# Recognizing a tyrosine-bearing loop on a ribosomal RNA methyltransferase

A tyrosine in a surface loop marks this site on ribosomal RNA small subunit methyltransferase D from Eubacteriales. Around it lie amide side chains, exposed backbone and several acidic residues. The binder is a 72-residue helical minibinder.

Target sequence: MRVISGSARGMVLETIDGLETRPTTDRVKEALFSMIQNQIYGSVCLDLFSGSGALGIELISRGADQVVFCENNPKAKMIIGKNLKKTNFLEKSLLKGEDVYSFLSTYKGSPFDIVVMDPPYLKGHIKKGLAHLENYNLLCENGIIVVEHDISDVDISEHETAFSLIKTKKYGKIGISIYRR

Starting binder sequence: MAKLNEEQRRAVAKRLARNYKRALESENPEKQVKETFALLEEVIKLQQEFEDDPEEVRAELIGLFLEEAAKL

Predicted complex (target, then binder):
Amino acid sequence: MRVISGSARGMVLETIDGLETRPTTDRVKEALFSMIQNQIYGSVCLDLFSGSGALGIELISRGADQVVFCENNPKAKMIIGKNLKKTNFLEKSLLKGEDVYSFLSTYKGSPFDIVVMDPPYLKGHIKKGLAHLENYNLLCENGIIVVEHDISDVDISEHETAFSLIKTKKYGKIGISIYRR
Amino acid sequence: MAKLNEEQRRAVAKRLARNYKRALESENPEKQVKETFALLEEVIKLQQEFEDDPEEVRAELIGLFLEEAAKL
């Protein structure tokens, strides 16, 4: 897996073998970032279920000011750290090893401009993640939430938050959905 | 980056102004302020590609940045 665009374009990122993660393809990743390109410059971002950190690192490469990475798997967290060193993005990064929902419920910093979520598919994380982001007021007034999901996941439309689904784009069995406050 | 409309230009300027104020209070303000201005310059250059008058675009984005910074 490699950084597609920006200041770290072409750098190869270490990946997580043998974990319950599905690597995002370059096609899906490019589509995701193409849809939000105008929101990235200067943004403070949250990468939930970060895995290897590919999404958050791409945000920094494309001009995000800071990314908070949330990943509780120790092996994945170590890989994020290695990738941040390789790209020289440590100073723009904050790496949290907490469970996503513990992090969201205890976070006391400023709300985020962009939240990206790539959770394990079809396990209720989208509905729960959206609810936590709303309940703890973690999205800026002009902020967006970007979700990579299985196209059949009913959480996309069956959530009980005030976030508005603005766009869903399909890439085979994968969907990219964008929510706004 | 696509062409930004008026609301989007102000939104970017507001984000960068916020980042500038945080940079002034950081552990390494000289470095972080320099990085904020580099991002502002990058946005300006990308938007100039859409305009017949690139100096007008530069003046607008810098003006918006200063306006938003003054509010903080």

All structures and changes in binding described here come from computation, not experiment.

At the start, binder E42, V43 and L46 on helix 2 gather around target Y41. On helix 1, binder R15, R18 and N19 hydrogen-bond to the backbone of target Y41 or G42. Each trial modifies the parent, the best design so far, and only a variant that scores above it takes its place.

## The helices around the tyrosine

Trial 1, R15N/L16Y/L46M, scores below the parent. In the parent, binder R15 bonds to the backbone of target Y41, L16 grazes target G42, and L46 rests against target Y41. The variant cannot be placed reliably on the target, and no single substitution can be blamed.

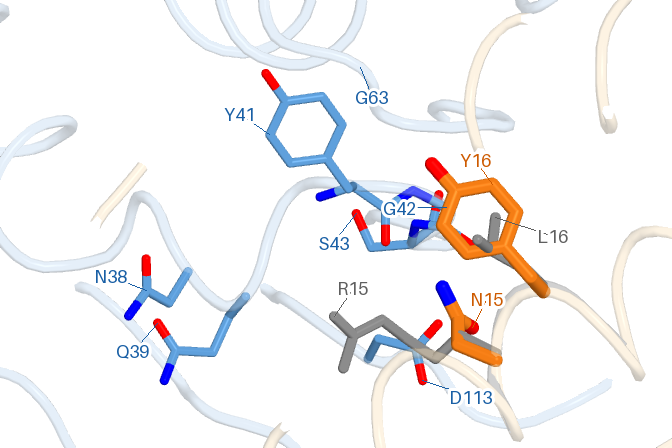
R15N and L16Y are laid onto the parent's pose, with old side chains gray, new ones orange, and target residues including Y41, G42 and D113 blue. In every panel, a dashed line is a polar contact in that particular model; the discussion ignores those that don't recur across predictions.

Trial 2, A38E on helix 2, scores about level with the parent and is not kept. Neither side chain makes lasting contact with the target, which probably explains why the added charge matters little.

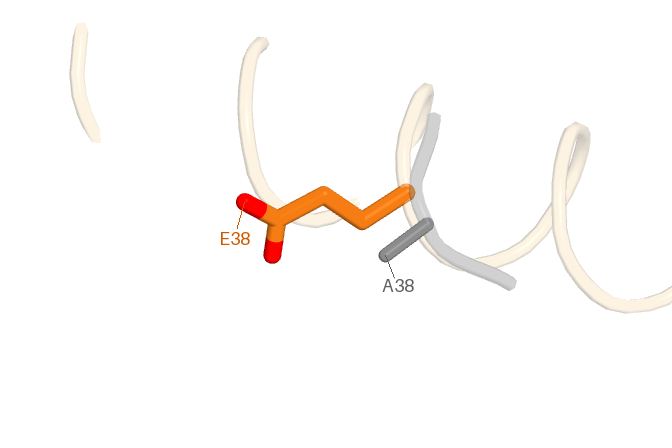
A38E is shown with no target residue near enough to be drawn.

In trial 3, E42V is expected to enhance affinity greatly. The binder's glutamate both touches and hydrogen-bonds to target Y41, whereas valine keeps only the packing. The pose shifts: binder L4 replaces M1 against target Y41 and L16 settles against target G42, while A2 loses its backbone bond to target N38. A compact nonpolar group plausibly suits the aromatic ring better than a carboxylate, which is costly to strip of water. This variant becomes the parent.

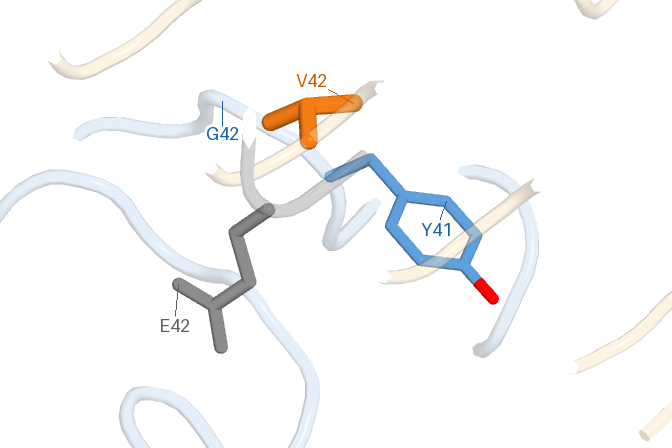
E42V appears beside target Y41 and G42, with the old binder laid onto the new pose.

Trial 4, Q8Y/R15E/E35K, is far inferior by the score. In the parent, binder Q8 touches target N38, R15 bonds to the loop backbone beside target D113, and E35 lies near the like charge of target D65. No dependable complex emerges for the variant. Glutamate at 15 cannot donate arginine's hydrogen bonds and could repel D113, although its effect is not isolated.

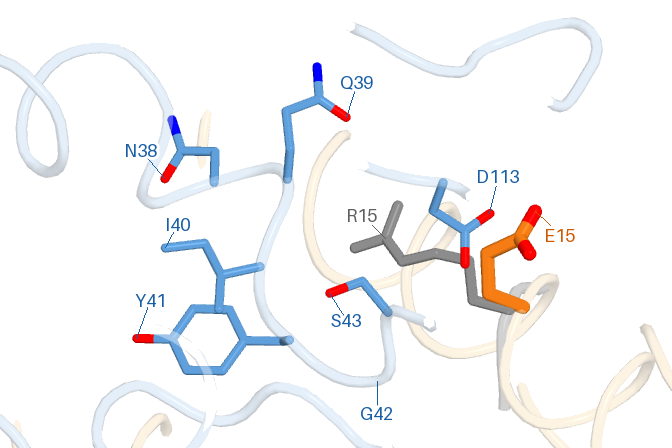
R15E is overlaid on the parent's pose near target N38 through S43 and D113.

Trial 5, V12A/L46S, scores far below the parent. Binder V12 and L46 approach target Y41 from different helices, and with both shortened the binding mode becomes uncertain. Removing so much nonpolar surface at once may leave the ring poorly covered.

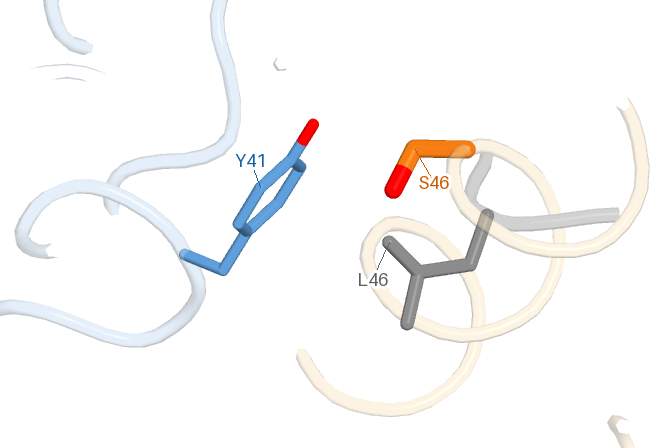
L46S is laid onto the parent's pose beside target Y41.

Trial 6 makes V12D alone, which is expected to reduce affinity sharply. Valine lies against target Y41, while the aspartate variant finds no reliable position. The likely cause is a charge forced into a nonpolar contact.

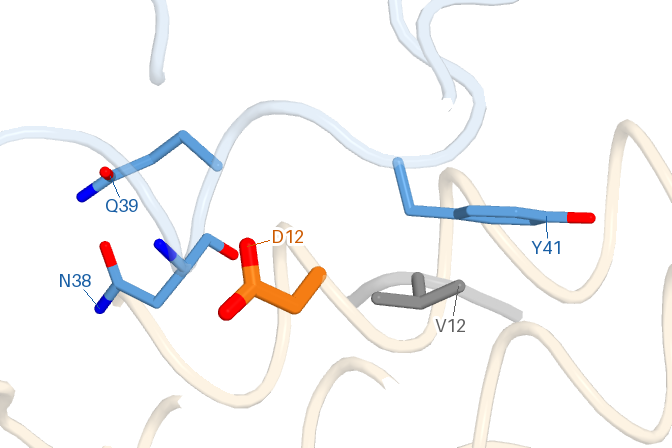
V12D is shown with target N38, Q39 and Y41.

In trial 7, R18Y/K45P falls far below the parent in score. Binder R18 forms a salt bridge with target D113, and K45 lies along target Y41, R62 and G63. The variant's placement is unresolved. Tyrosine cannot supply the positive charge and proline may distort helix 2, so either could be responsible.

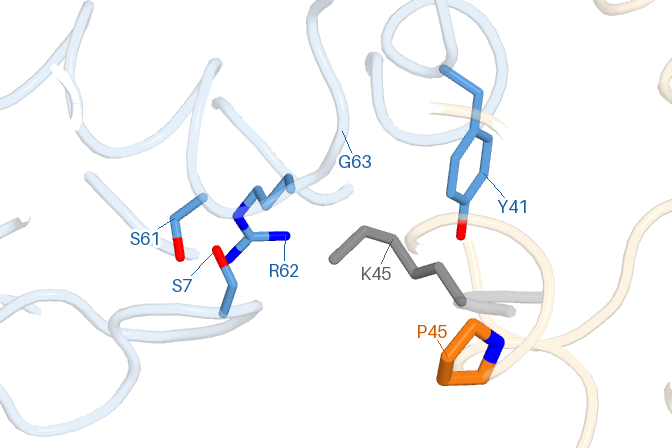
K45P is overlaid on the parent's pose near target Y41, R62 and G63.

## The polar rim and the tyrosine's flank

Trial 8, N19Q, scores far below the parent. The binder's asparagine hydrogen-bonds to target D65 and the backbone of target G42, and the glutamine variant cannot be positioned with confidence. In this parent, an extra methylene may put the amide out of register with those partners.

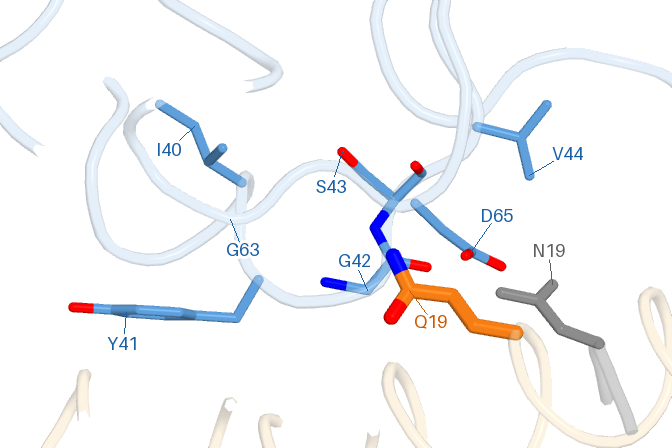
N19Q is laid onto the parent's pose near target G42, V44 and D65.

With Q8E, trial 9 is superior by the score. Glutamine at this helix 1 position simply touches target N38. Glutamate keeps the contact and adds a hydrogen bond, probably because a carboxylate is a stronger acceptor for the target's amide. Q8E is carried forward with E42V.

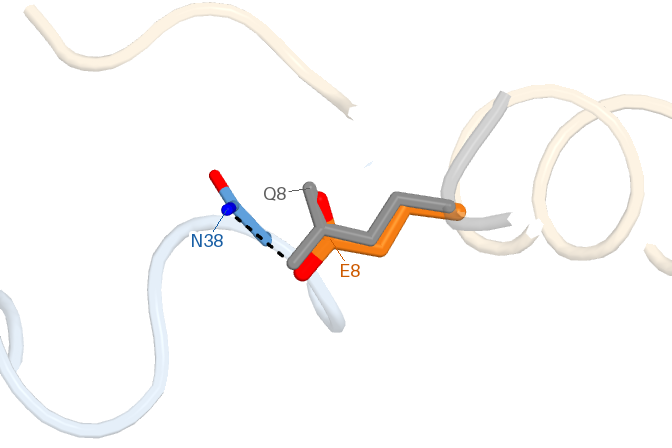
Q8E is shown next to target N38.

Trial 10, N19Q/L46S, is expected to enhance affinity, and both substitutions enter the parent. Binder Q19 leans against target D65 without asparagine's hydrogen bonds, and S46 gives up leucine's contact with target Y41. The pose shifts, bringing binder M1 against target N38 and Y41 and restoring the backbone bond from A2 to target N38. Meanwhile, binder E8 and V12 lose their contacts with target N38 and Y41, respectively.

The local losses do not explain the gain, though the re-engaged N-terminus may compensate. Both substitutions appear in earlier variants that score far lower, N19Q alone and L46S with V12A, each without Q8E. Their effects therefore seem to depend on the surrounding sequence and the pose.

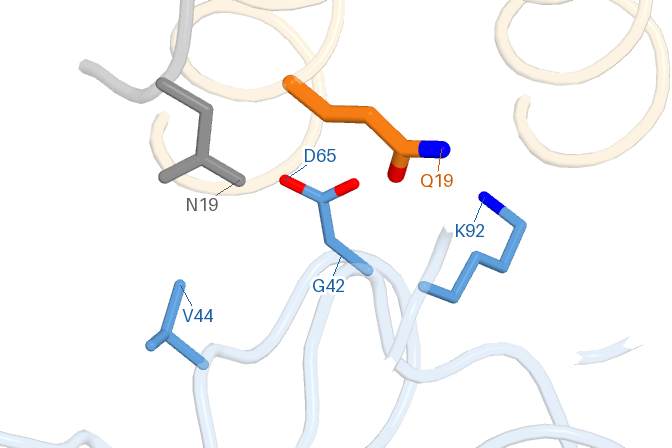
N19Q is shown among target G42, V44, D65 and K92.

## Along helix 1

Trial 11, R15Q, is expected to reduce affinity greatly. The binder's arginine hydrogen-bonds to the backbone of target N38, Q39 and Y41. Glutamine keeps the bonds to Q39 and Y41 but loses that to N38, and it covers less of the loop. Binder R18 also loses its bond to target G42, and new bonds from binder Q19 and R22 do not make up the difference. Arginine's reach, multiple donors and positive charge near target D113 appear hard to replace.

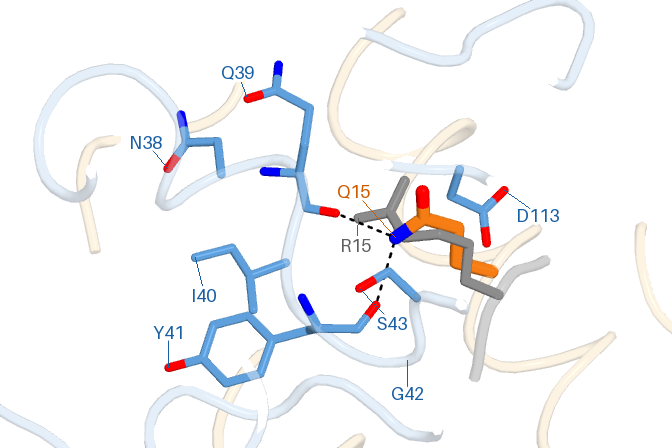
R15Q is shown with target N38 through S43 and D113.

In trial 12, L16K is far inferior by the score. Leucine only brushes target Y41 and G42, yet the lysine variant has no well-defined binding mode. Such light contact does not explain so large an effect. A charge may be poorly tolerated beside the ring or between the binder's helices.

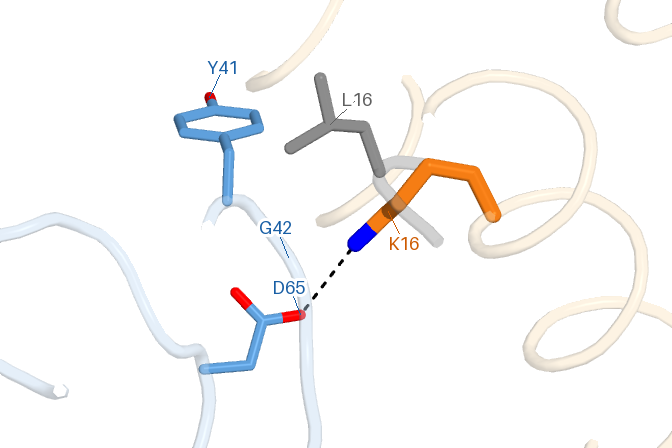
L16K is shown near target Y41, G42 and D65.

Trial 13, E7D/R22A, scores far below the parent. Binder E7 is just within reach of target N142, while R22 forms a salt bridge with target D65 and touches target Q66. The variant yields no trustworthy complex. Loss of the salt bridge is a plausible cause, but the substitutions are not tested separately.

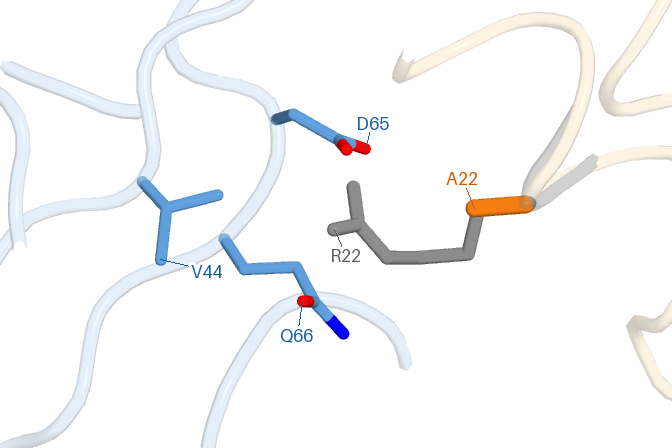
R22A is laid onto the parent's pose near target V44, D65 and Q66.

E7M, in trial 14, is expected to reduce affinity. Glutamate's marginal contact with target N142 gives way to a methionine with no persistent partner. The contacts explain little here, although an exposed helical position may favor a charged side chain.

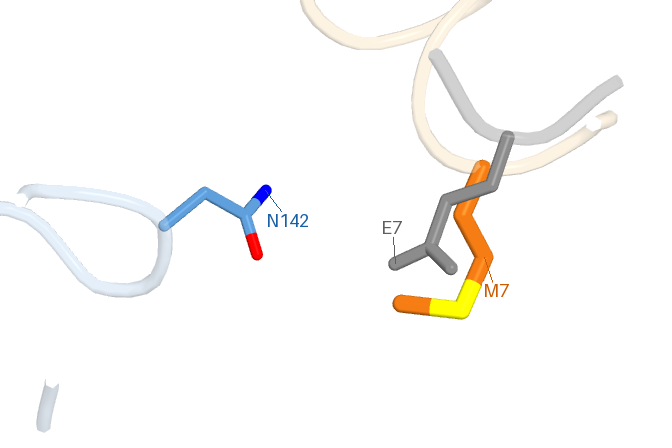
E7M is shown beside target N142.

Trial 15, A11N/R22K/Q48E, scores above the parent and replaces it. Where alanine has no stable contact, binder N11 touches and hydrogen-bonds to target N142. Binder K22 keeps the salt bridge to target D65 but not the contact with Q66, and position 48 on helix 2 engages the target neither before nor after. The backbone of binder M1 through K3 gains bonds to target Q37 and N38. The new amide pairing may contribute, but the gain belongs to the set as a whole.

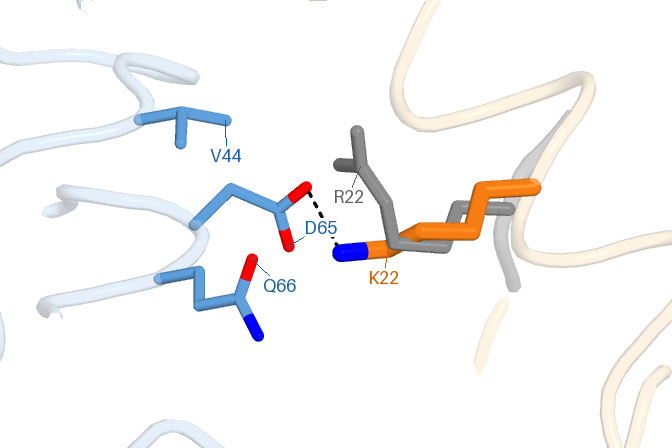
R22K is shown with target V44, D65 and Q66.

Trial 16, R18H, is far inferior by the score. The binder's arginine bonds to the backbone of target G42 and pairs with target D113. Histidine, shorter and mostly neutral, holds neither contact, and the newly gained N-terminal bonds disappear too. Both length and charge probably matter here.

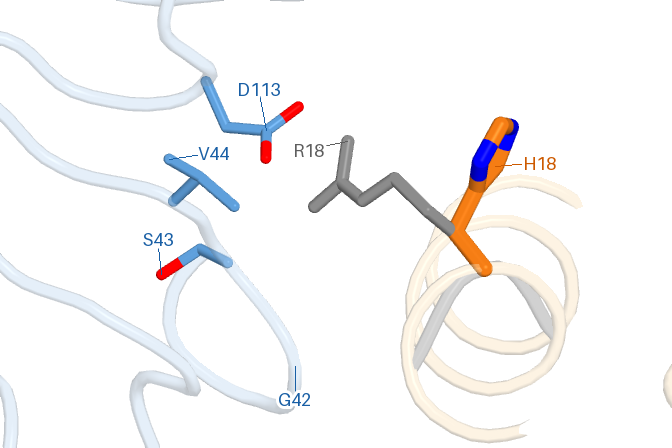
R18H is shown near target G42, S43, V44 and D113.

## The interface as a whole

The best design is that of trial 15, which carries Q8E/A11N/N19Q/R22K/E42V/L46S/Q48E. It scores far above the starting design, and its interface is predicted with confidence. In that model, binder E8 again bonds to target N38, and binder E7 forms a salt bridge with target R180.

Final binder sequence: MAKLNEEERRNVAKRLARQYKKALESENPEKQVKETFALLEVVIKSQEEFEDDPEEVRAELIGLFLEEAAKL

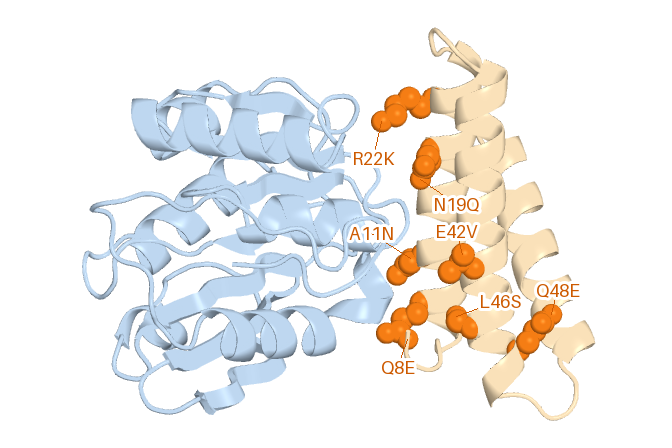
The final complex is shown with the target pale blue, the binder pale orange, and side chains that differ from the start as orange spheres.

The predictions favor a nonpolar seat for target Y41, built from binder L39, V42 and V43, with valine clearly preferred to glutamate at 42. They also favor arginines at binder positions 15 and 18, which bond to the target's exposed backbone beside D113. Around this core, the best model has a positive side chain at 22 for target D65, hydrogen-bonding partners at 8 and 11 for target N38 and N142, glutamate at 7, and an N-terminal backbone lying along target Q37 and N38.

The predictions disfavor shorter replacements for either arginine and charged residues at binder positions 12 or 16. Proline within helix 2 and loss of the charge at 22 are also suspect, though neither is tested alone. Positions 19 and 46 appear to depend on context and are best judged together with the rest of the interface.